Designing a minibinder against an ABM domain-containing protein

The target is an ABM domain-containing protein with this sequence: MSTDNNQIILNIRFKIKPGKKEAFRESLFAMISNFKSEPAFVNAIVSDDLDHSDDLVIYEIWQGTRESWVQHELTKPYRAEYEGALTNLIDDRIVSWLEPVGEWGSTLTNVRQ

The starting design is a 63-residue, two-helix minibinder: SAAFREYRARRLDELEREIYEIQRIKDPEEMARKMPEFKRRAERVIEELEREEEEARRRAAGR

Predicted starting complex, target first:
Amino acid sequence: MSTDNNQIILNIRFKIKPGKKEAFRESLFAMISNFKSEPAFVNAIVSDDLDHSDDLVIYEIWQGTRESWVQHELTKPYRAEYEGALTNLIDDRIVSWLEPVGEWGSTLTNVRQ
Amino acid sequence: SAAFREYRARRLDELEREIYEIQRIKDPEEMARKMPEFKRRAERVIEELEREEEEARRRAAGR
Repeated sequence: MSTDNNQIILNIRFKIKPGKKEAFRESLFAMISNFKSEPAFVNAIVSDDLDHSDDLVIYEIWQGTRESWVQHELTKPYRAEYEGALTNLIDDRIVSWLEPVGEWGSTLTNVRQ
Repeated sequence: SAAFREYRARRLDELEREIYEIQRIKDPEEMARKMPEFKRRAERVIEELEREEEEARRRAAGR
């Protein structure tokens, strides 16, 4: 079996209910605050969509595979409050499972202001 | 193979949908009971998928 350190990426678009964007962002950020404690966590970027103001997009990078993420990360108890609130806050969650094939650059300049 | 990758994605998607339902359970005792059951089942499914993938790879290499 290969022992290369594969990374998996989730790109998730949230279509947020009108008037719920601030509440959803608070819920999402509370859940994300737990990621720094996970050994497999690499990086996450949350972005507004400049053309769709009720959309929010998160790009997450984890060590492992889709299988290990489902087994170890998706089952974490701290996700329950966020998952339980989703039906009241968003209309849709669109998940793309991605594998990196190349990377250029290292840091978004304006994210740290 | 492409067919196996699609099958694997379906199986994983089913697990993902199941855990989303468990995480929405409002009763903490019920969730605490169901989460370990799910974890054991997910482990078995993933192990099965790994075995099936290895078998499929061997058949492809045997050509």

The target's site includes helical residues R66, E67, V70, Q71 and L74, loop residues T75 and K76, further helical residues from R79 to T87, and strand residues R93 and W97. The binder's first helix presents R8, L12, E16, I19, Y20, Q23 and R24 to it, and its second presents M31, M35, F38, K39 and I46. All mutations are in the binder. The structures and binding effects, however plausible, are predictions and have not been measured.

Variant 1. In terms of predicted binding, A9P with E16I, M35Q and E43Q is a step backward from the running best, here the starting design. E16 had formed a salt bridge with target R66 while lying against V70, L74 and W97, and isoleucine cannot supply that charge. Proline may also disturb the first helix. The variant has no reliable pose, so these explanations remain inferences.

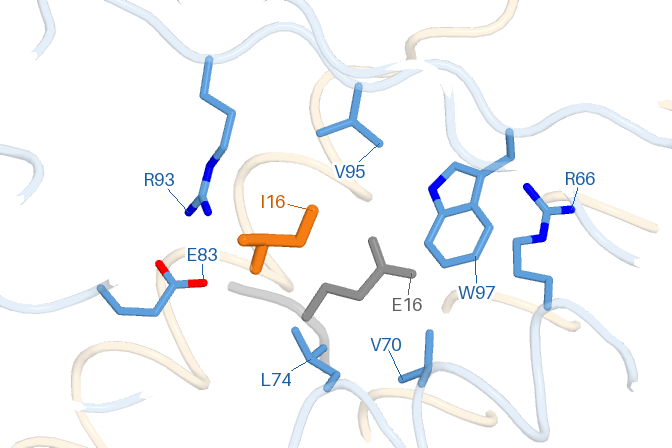
E16I is shown near target R66, V70, L74 and W97, with the old side chain gray, the new one orange and the target's residues blue. Dashes in these pictures mark polar contacts in a single prediction; the discussion ignores those that don't recur across predictions.

Variant 2. There is reason to expect that E16M with F38Y makes binding weaker. Methionine could cover the target's nonpolar V70 and L74 but cannot pair with R66, while tyrosine adds a hydroxyl where F38 rested on target T75. No dependable pose emerges, and either change could be responsible.

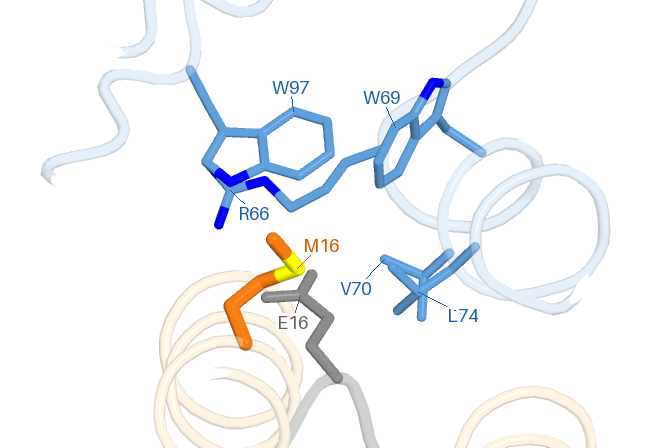
E16M is shown with target R66, V70, L74 and W97.

Variant 3. Set against the running best, the variant with L12I, I19V, R24G and K39G is predicted to bind less well. L12 had leaned on target R66 and E67, I19 on L74 and T75, and K39 on T75. The new contacts are uncertain, but glycines and beta-branched residues tend to suit helices less than the arginine, lysine and leucine they replace.

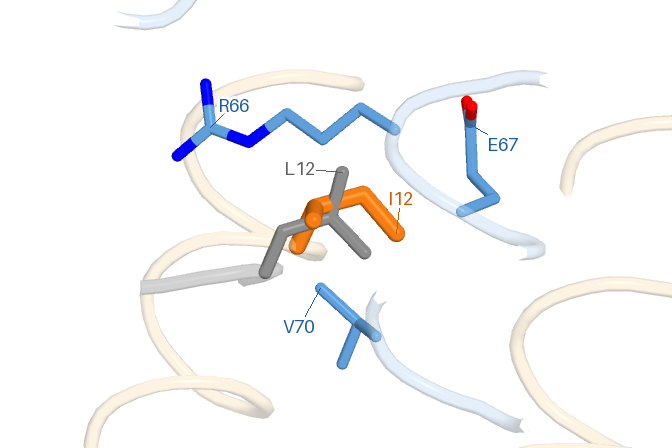
L12I is shown with target R66, E67 and V70.

Variant 4. L12N, I19M, Y20F and M35H together are a predicted step backward. Asparagine and histidine put polar groups where the binder's L12 and M35 offered nonpolar packing, and Y20, which lay against target L74, E83 and R93, loses its hydroxyl. The variant cannot be placed with confidence, and no single mutation can be blamed.

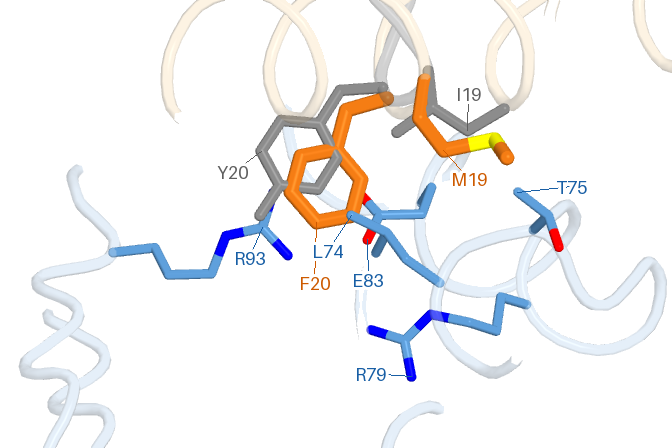
Y20F and I19M are overlaid on the earlier pose, near target L74, T75, E83 and R93.

Variant 5. We can expect R8N, D13E, E16Y and K39A to weaken binding. They remove the charges behind the salt bridges from R8 to target E67 and from E16 to target R66, and shorten a side chain resting on target T75. Lost charge pairing is a plausible cause, though there is no trustworthy pose to check. The starting design remains the running best.

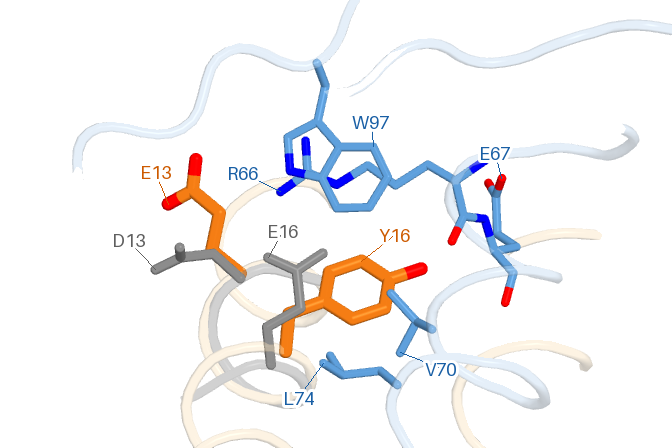
E16Y and D13E are overlaid on the earlier pose, near target R66, V70, L74 and W97.

Variant 6. Compared with the running best, the variant with R8K and Y20I shows far superior predicted binding. K8 keeps the salt bridge to target E67 and also packs against it. I20 touches only target E83, giving up the tyrosine's contacts with L74 and R93. Meanwhile, binder Q23 gains a hydrogen bond to the backbone of target K76, and binder R24 lies against target E83 and hydrogen-bonds to its backbone. Removing the bulky ring may let the helix settle closer, although neither mutation is tested alone. Both are carried forward.

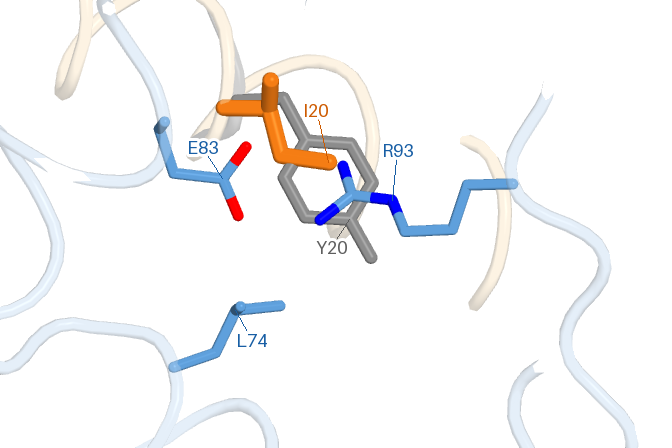
Y20I is shown with target L74, E83 and R93.

Variant 7. For predicted binding, I20Q with R24L is a large step backward. Both original residues contacted target E83, with R24 providing a salt bridge as well as its backbone hydrogen bond. Leucine's side chain can make neither. Losing these probably outweighs any relief of the repulsion between R24 and target R93, though the new pose is unresolved.

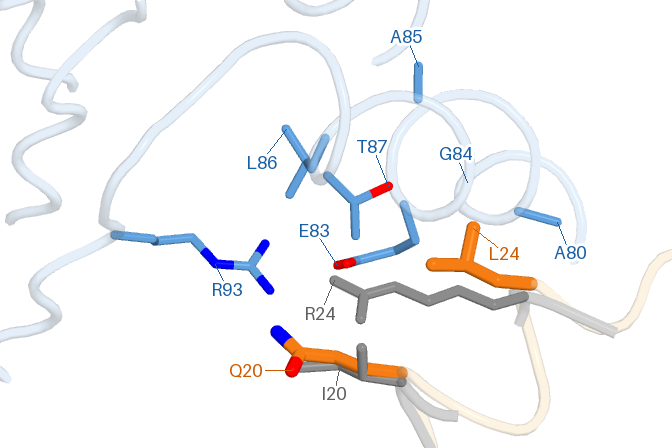
R24L and I20Q are overlaid on the earlier pose, near target E83, T87 and R93.

Variant 8. There is reason to expect that Q23L makes binding stronger. Glutamine had hydrogen-bonded to the backbone of target L74 and K76 and packed against A80 and E83. Leucine keeps only the packing. Since this mutation stands alone, we can infer that a nonpolar fit against A80 and the carbon chain of E83 is worth more than those bonds, perhaps because burying an amide means stripping away its water. Q23L joins the running best.

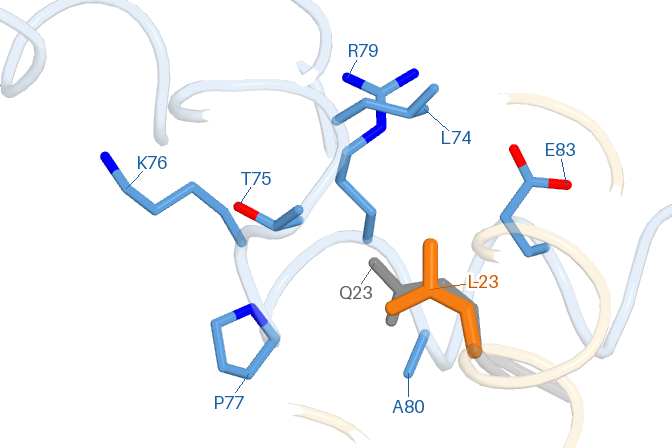
Q23L is shown with target L74, K76, A80 and E83.

Variant 9. The variant with A9M, L23I, M35Y and K39T is set against the running best, and its predicted binding is far inferior. Isoleucine branches closer to the backbone than L23 and may fit target A80 and E83 poorly. Both M35 and K39, which rested on target T75, change shape too. Without a credible pose, these effects cannot be separated.

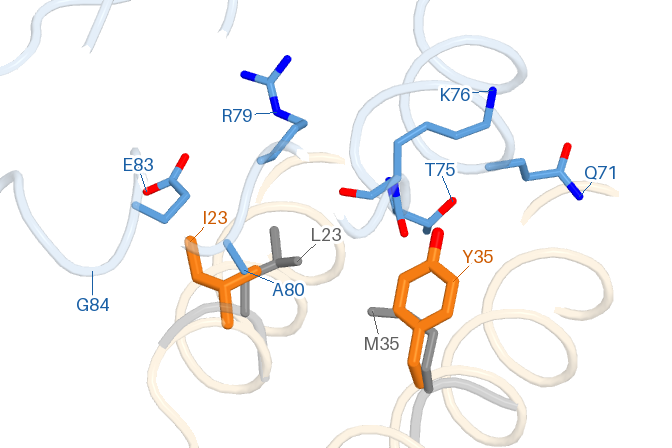
L23I and M35Y are overlaid on the earlier pose, near target T75, A80 and E83.

Variant 10. In terms of predicted binding, I19A with E43A, E50R and E54A is an improvement. A19 keeps the contact with target L74 but loses T75. Binder L23 now reaches target R79, while K8 retains its salt bridge to target E67 without the packing. Position 43 still only grazes target Q71, and positions 50 and 54 make no lasting contact. A smaller residue at 19 may allow a closer fit, or alanines and fewer acidic residues may benefit the second helix. All four are carried forward, with the credit undivided.

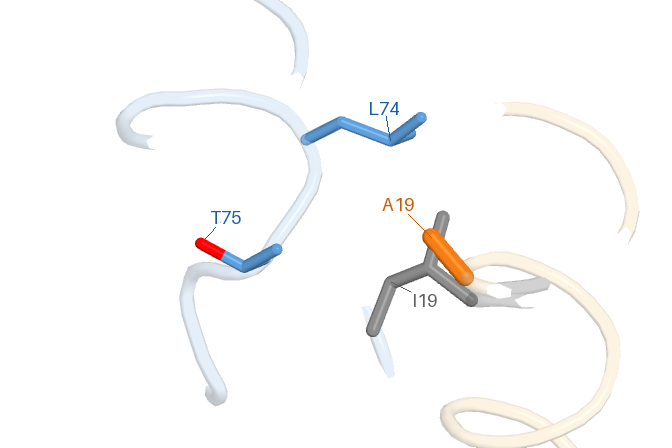
I19A is shown with target L74 and T75.

Variant 11. D13N with A60M is expected to make binding neither stronger nor weaker. Position 13 brushes target R66 before and after, and position 60 has no persistent contact, so both appear peripheral. The mutations are not kept.

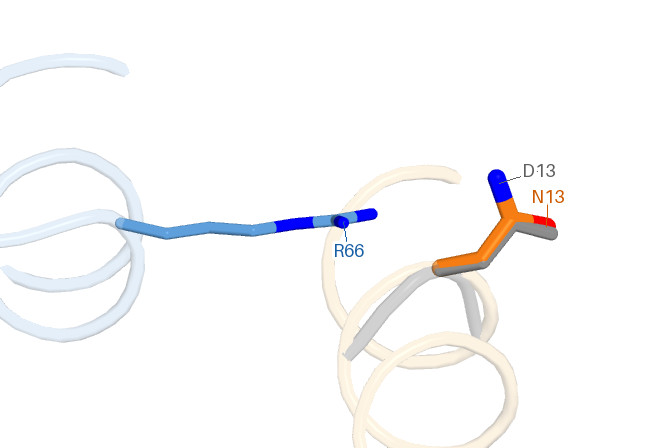
D13N is shown with target R66.

Variant 12. Against the running best, the E16D variant has inferior predicted binding. Aspartate keeps the salt bridge to target R66 and the contact with L74, but, one carbon shorter, it loses V70 and W97. New contacts from binder L12 and D13 to target R66, and from binder L15 to target V70, do not compensate. Position 16 therefore seems to need reach as well as charge.

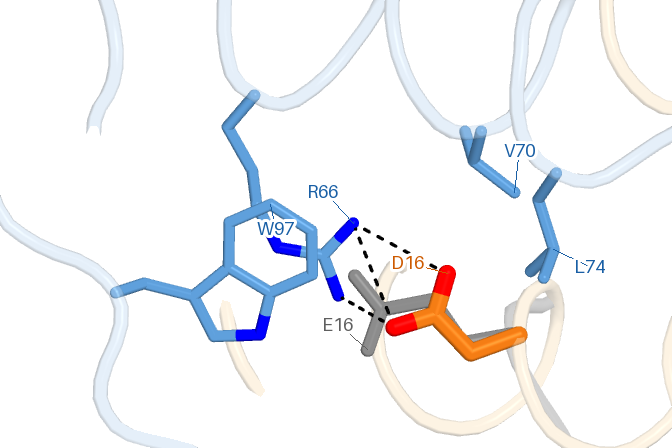
E16D is shown with target R66, V70, L74 and W97.

Variant 13. L12F, E16D, L23I and A43K together are a major predicted setback. E16D is already unfavorable alone. Here a ring also replaces the leucine beside target R66 and E67, and isoleucine replaces the leucine against target R79, A80 and E83. Poor fit at either place could add to the loss, but the pose is too uncertain to tell.

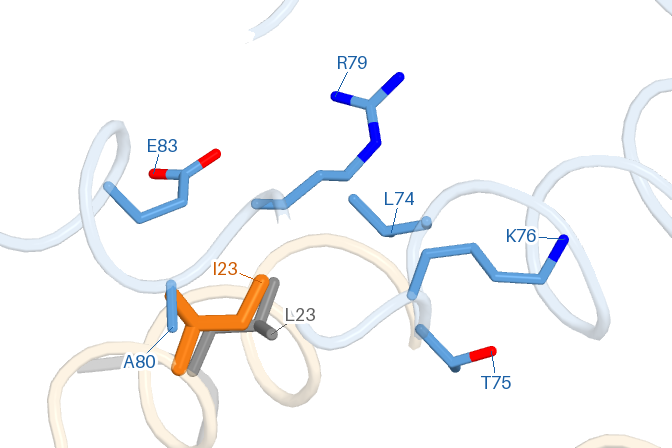
L23I is overlaid on the earlier pose, near target R79, A80 and E83.

Variant 14. I20Q and R24L, now made on the current running best, are expected to weaken binding. This time there is a pose to read. Q20 only skims target L74, E83 and R93. L24 still lies against E83, but without the salt bridge or hydrogen bond, and binder L23 loses target R79. As in variant 7, a looser hold on E83 is the likely cost.

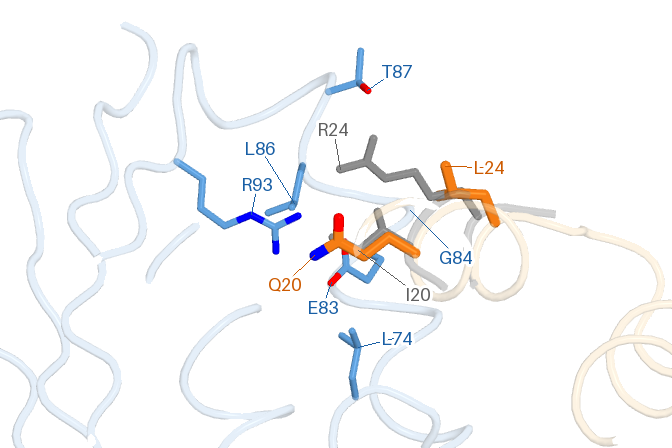
R24L and I20Q are shown with target L74, E83 and R93.

Variant 15. The variant with R17D, A19V, I20N and M31R is about indistinguishable from the running best in predicted binding. V19 regains target T75, N20 still lies against E83, R31 keeps methionine's contact with A80, and position 17 stays clear of the target. Binder D13 gains a salt bridge to target R66, while R24 loses its hydrogen bond to the E83 backbone. Gains and losses may cancel, and nothing is carried forward.

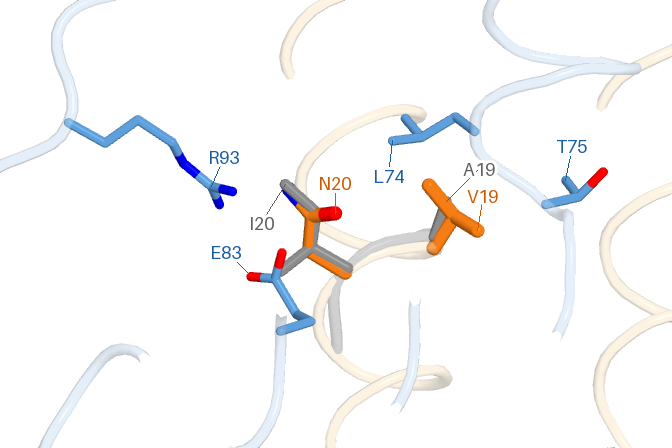
I20N and A19V are shown with target L74, T75 and E83.

Variant 16. In terms of predicted binding, A9S with L12R, L15Y and I46E is a long step backward. The binder adopts a different pose. R12 lies against target Q71 instead of R66 and E67, while Y15 and E46 merely graze Q71, and S9 has no stable contact. Charge repulsion may contribute, since arginine replaces a leucine beside target R66, and glutamate replaces an isoleucine beside target E67.

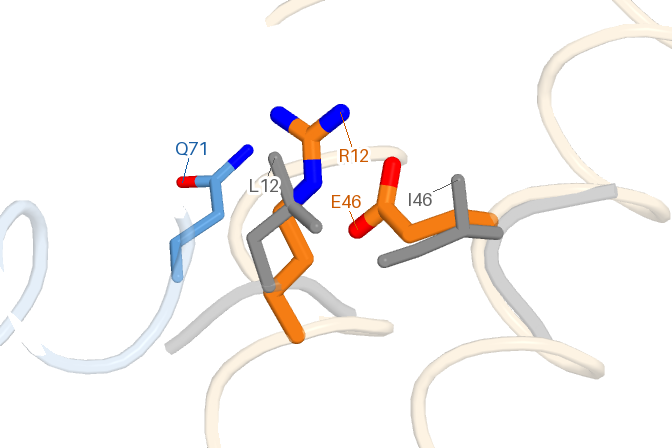
L12R and I46E are shown near target Q71, with the old binder overlaid on the new pose.

Variant 17. There is reason to expect that K39I makes binding much weaker. Lysine had rested on target T75, whereas isoleucine contacts L74, T75, R79 and A80 in a different pose. A nonpolar residue here may draw the second helix toward the patch occupied by the first. Broader contact for one residue need not help the whole interface.

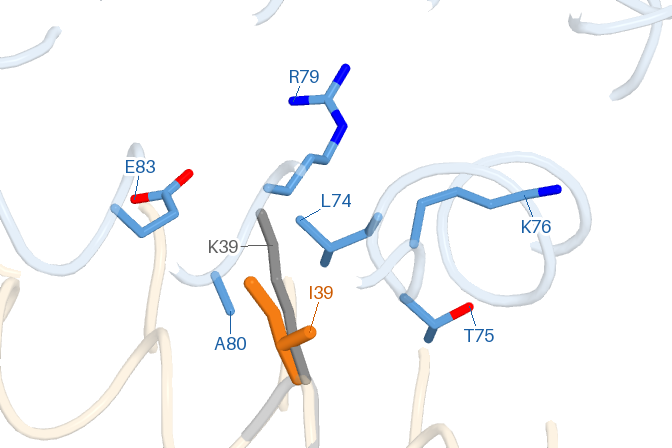
K39I is shown near target L74, T75, R79 and A80, with the old binder overlaid on the new pose.

Variant 18. Set against the running best, the A9R variant has much the same predicted binding. Arginine, like alanine, hardly reaches target R66. Binder D13 gains a salt bridge to R66, but with no evident benefit, perhaps because exposed charge pairs compete with water. The mutation is not kept.

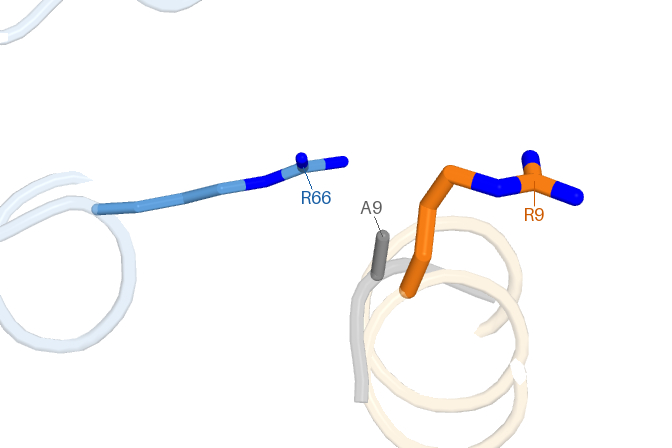
A9R is shown with target R66.

The best design overall is variant 10, which carries R8K, I19A, Y20I, Q23L, E43A, E50R and E54A. It has a confidently modelled interface and is predicted to bind far better than the starting design.

Its sequence is: SAAFREYKARRLDELEREAIEILRIKDPEEMARKMPEFKRRAARVIEELRREEAEARRRAAGR

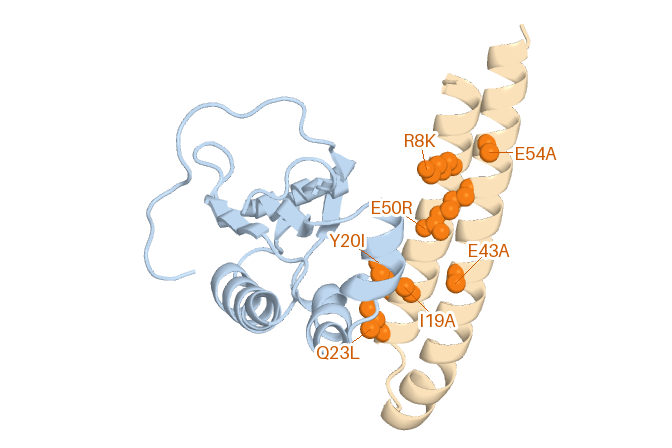
The final complex is shown with the target pale blue, the binder pale orange and the side chains that differ from the start as orange spheres.

The predictions favor a first helix that pairs charges at both ends of the site and packs closely between them. At binder position 16 they favor glutamate, which pairs with target R66 and reaches V70, L74 and W97. At 23 they favor leucine against target R79, A80 and E83. These preferences have the support of single mutations. Evidence from combined mutations points to lysine at 8 for target E67, arginine at 24 for target E83, leucine at 12, a small residue at 19, and something less bulky than tyrosine at 20.

On the second helix, the favored design keeps M35, F38 and K39 against target T75, M31 against A80, and I46 against E67 and Q71. Binder positions 9, 13 and 60 appear to offer little gain. The clearest changes to avoid are shortening E16 and putting isoleucine at 39. With less certainty, the predictions also disfavor removing the charge at 16 or 24, isoleucine at 23, like charges beside target R66 and E67 at binder positions 12 and 46, and proline or glycine within the helices.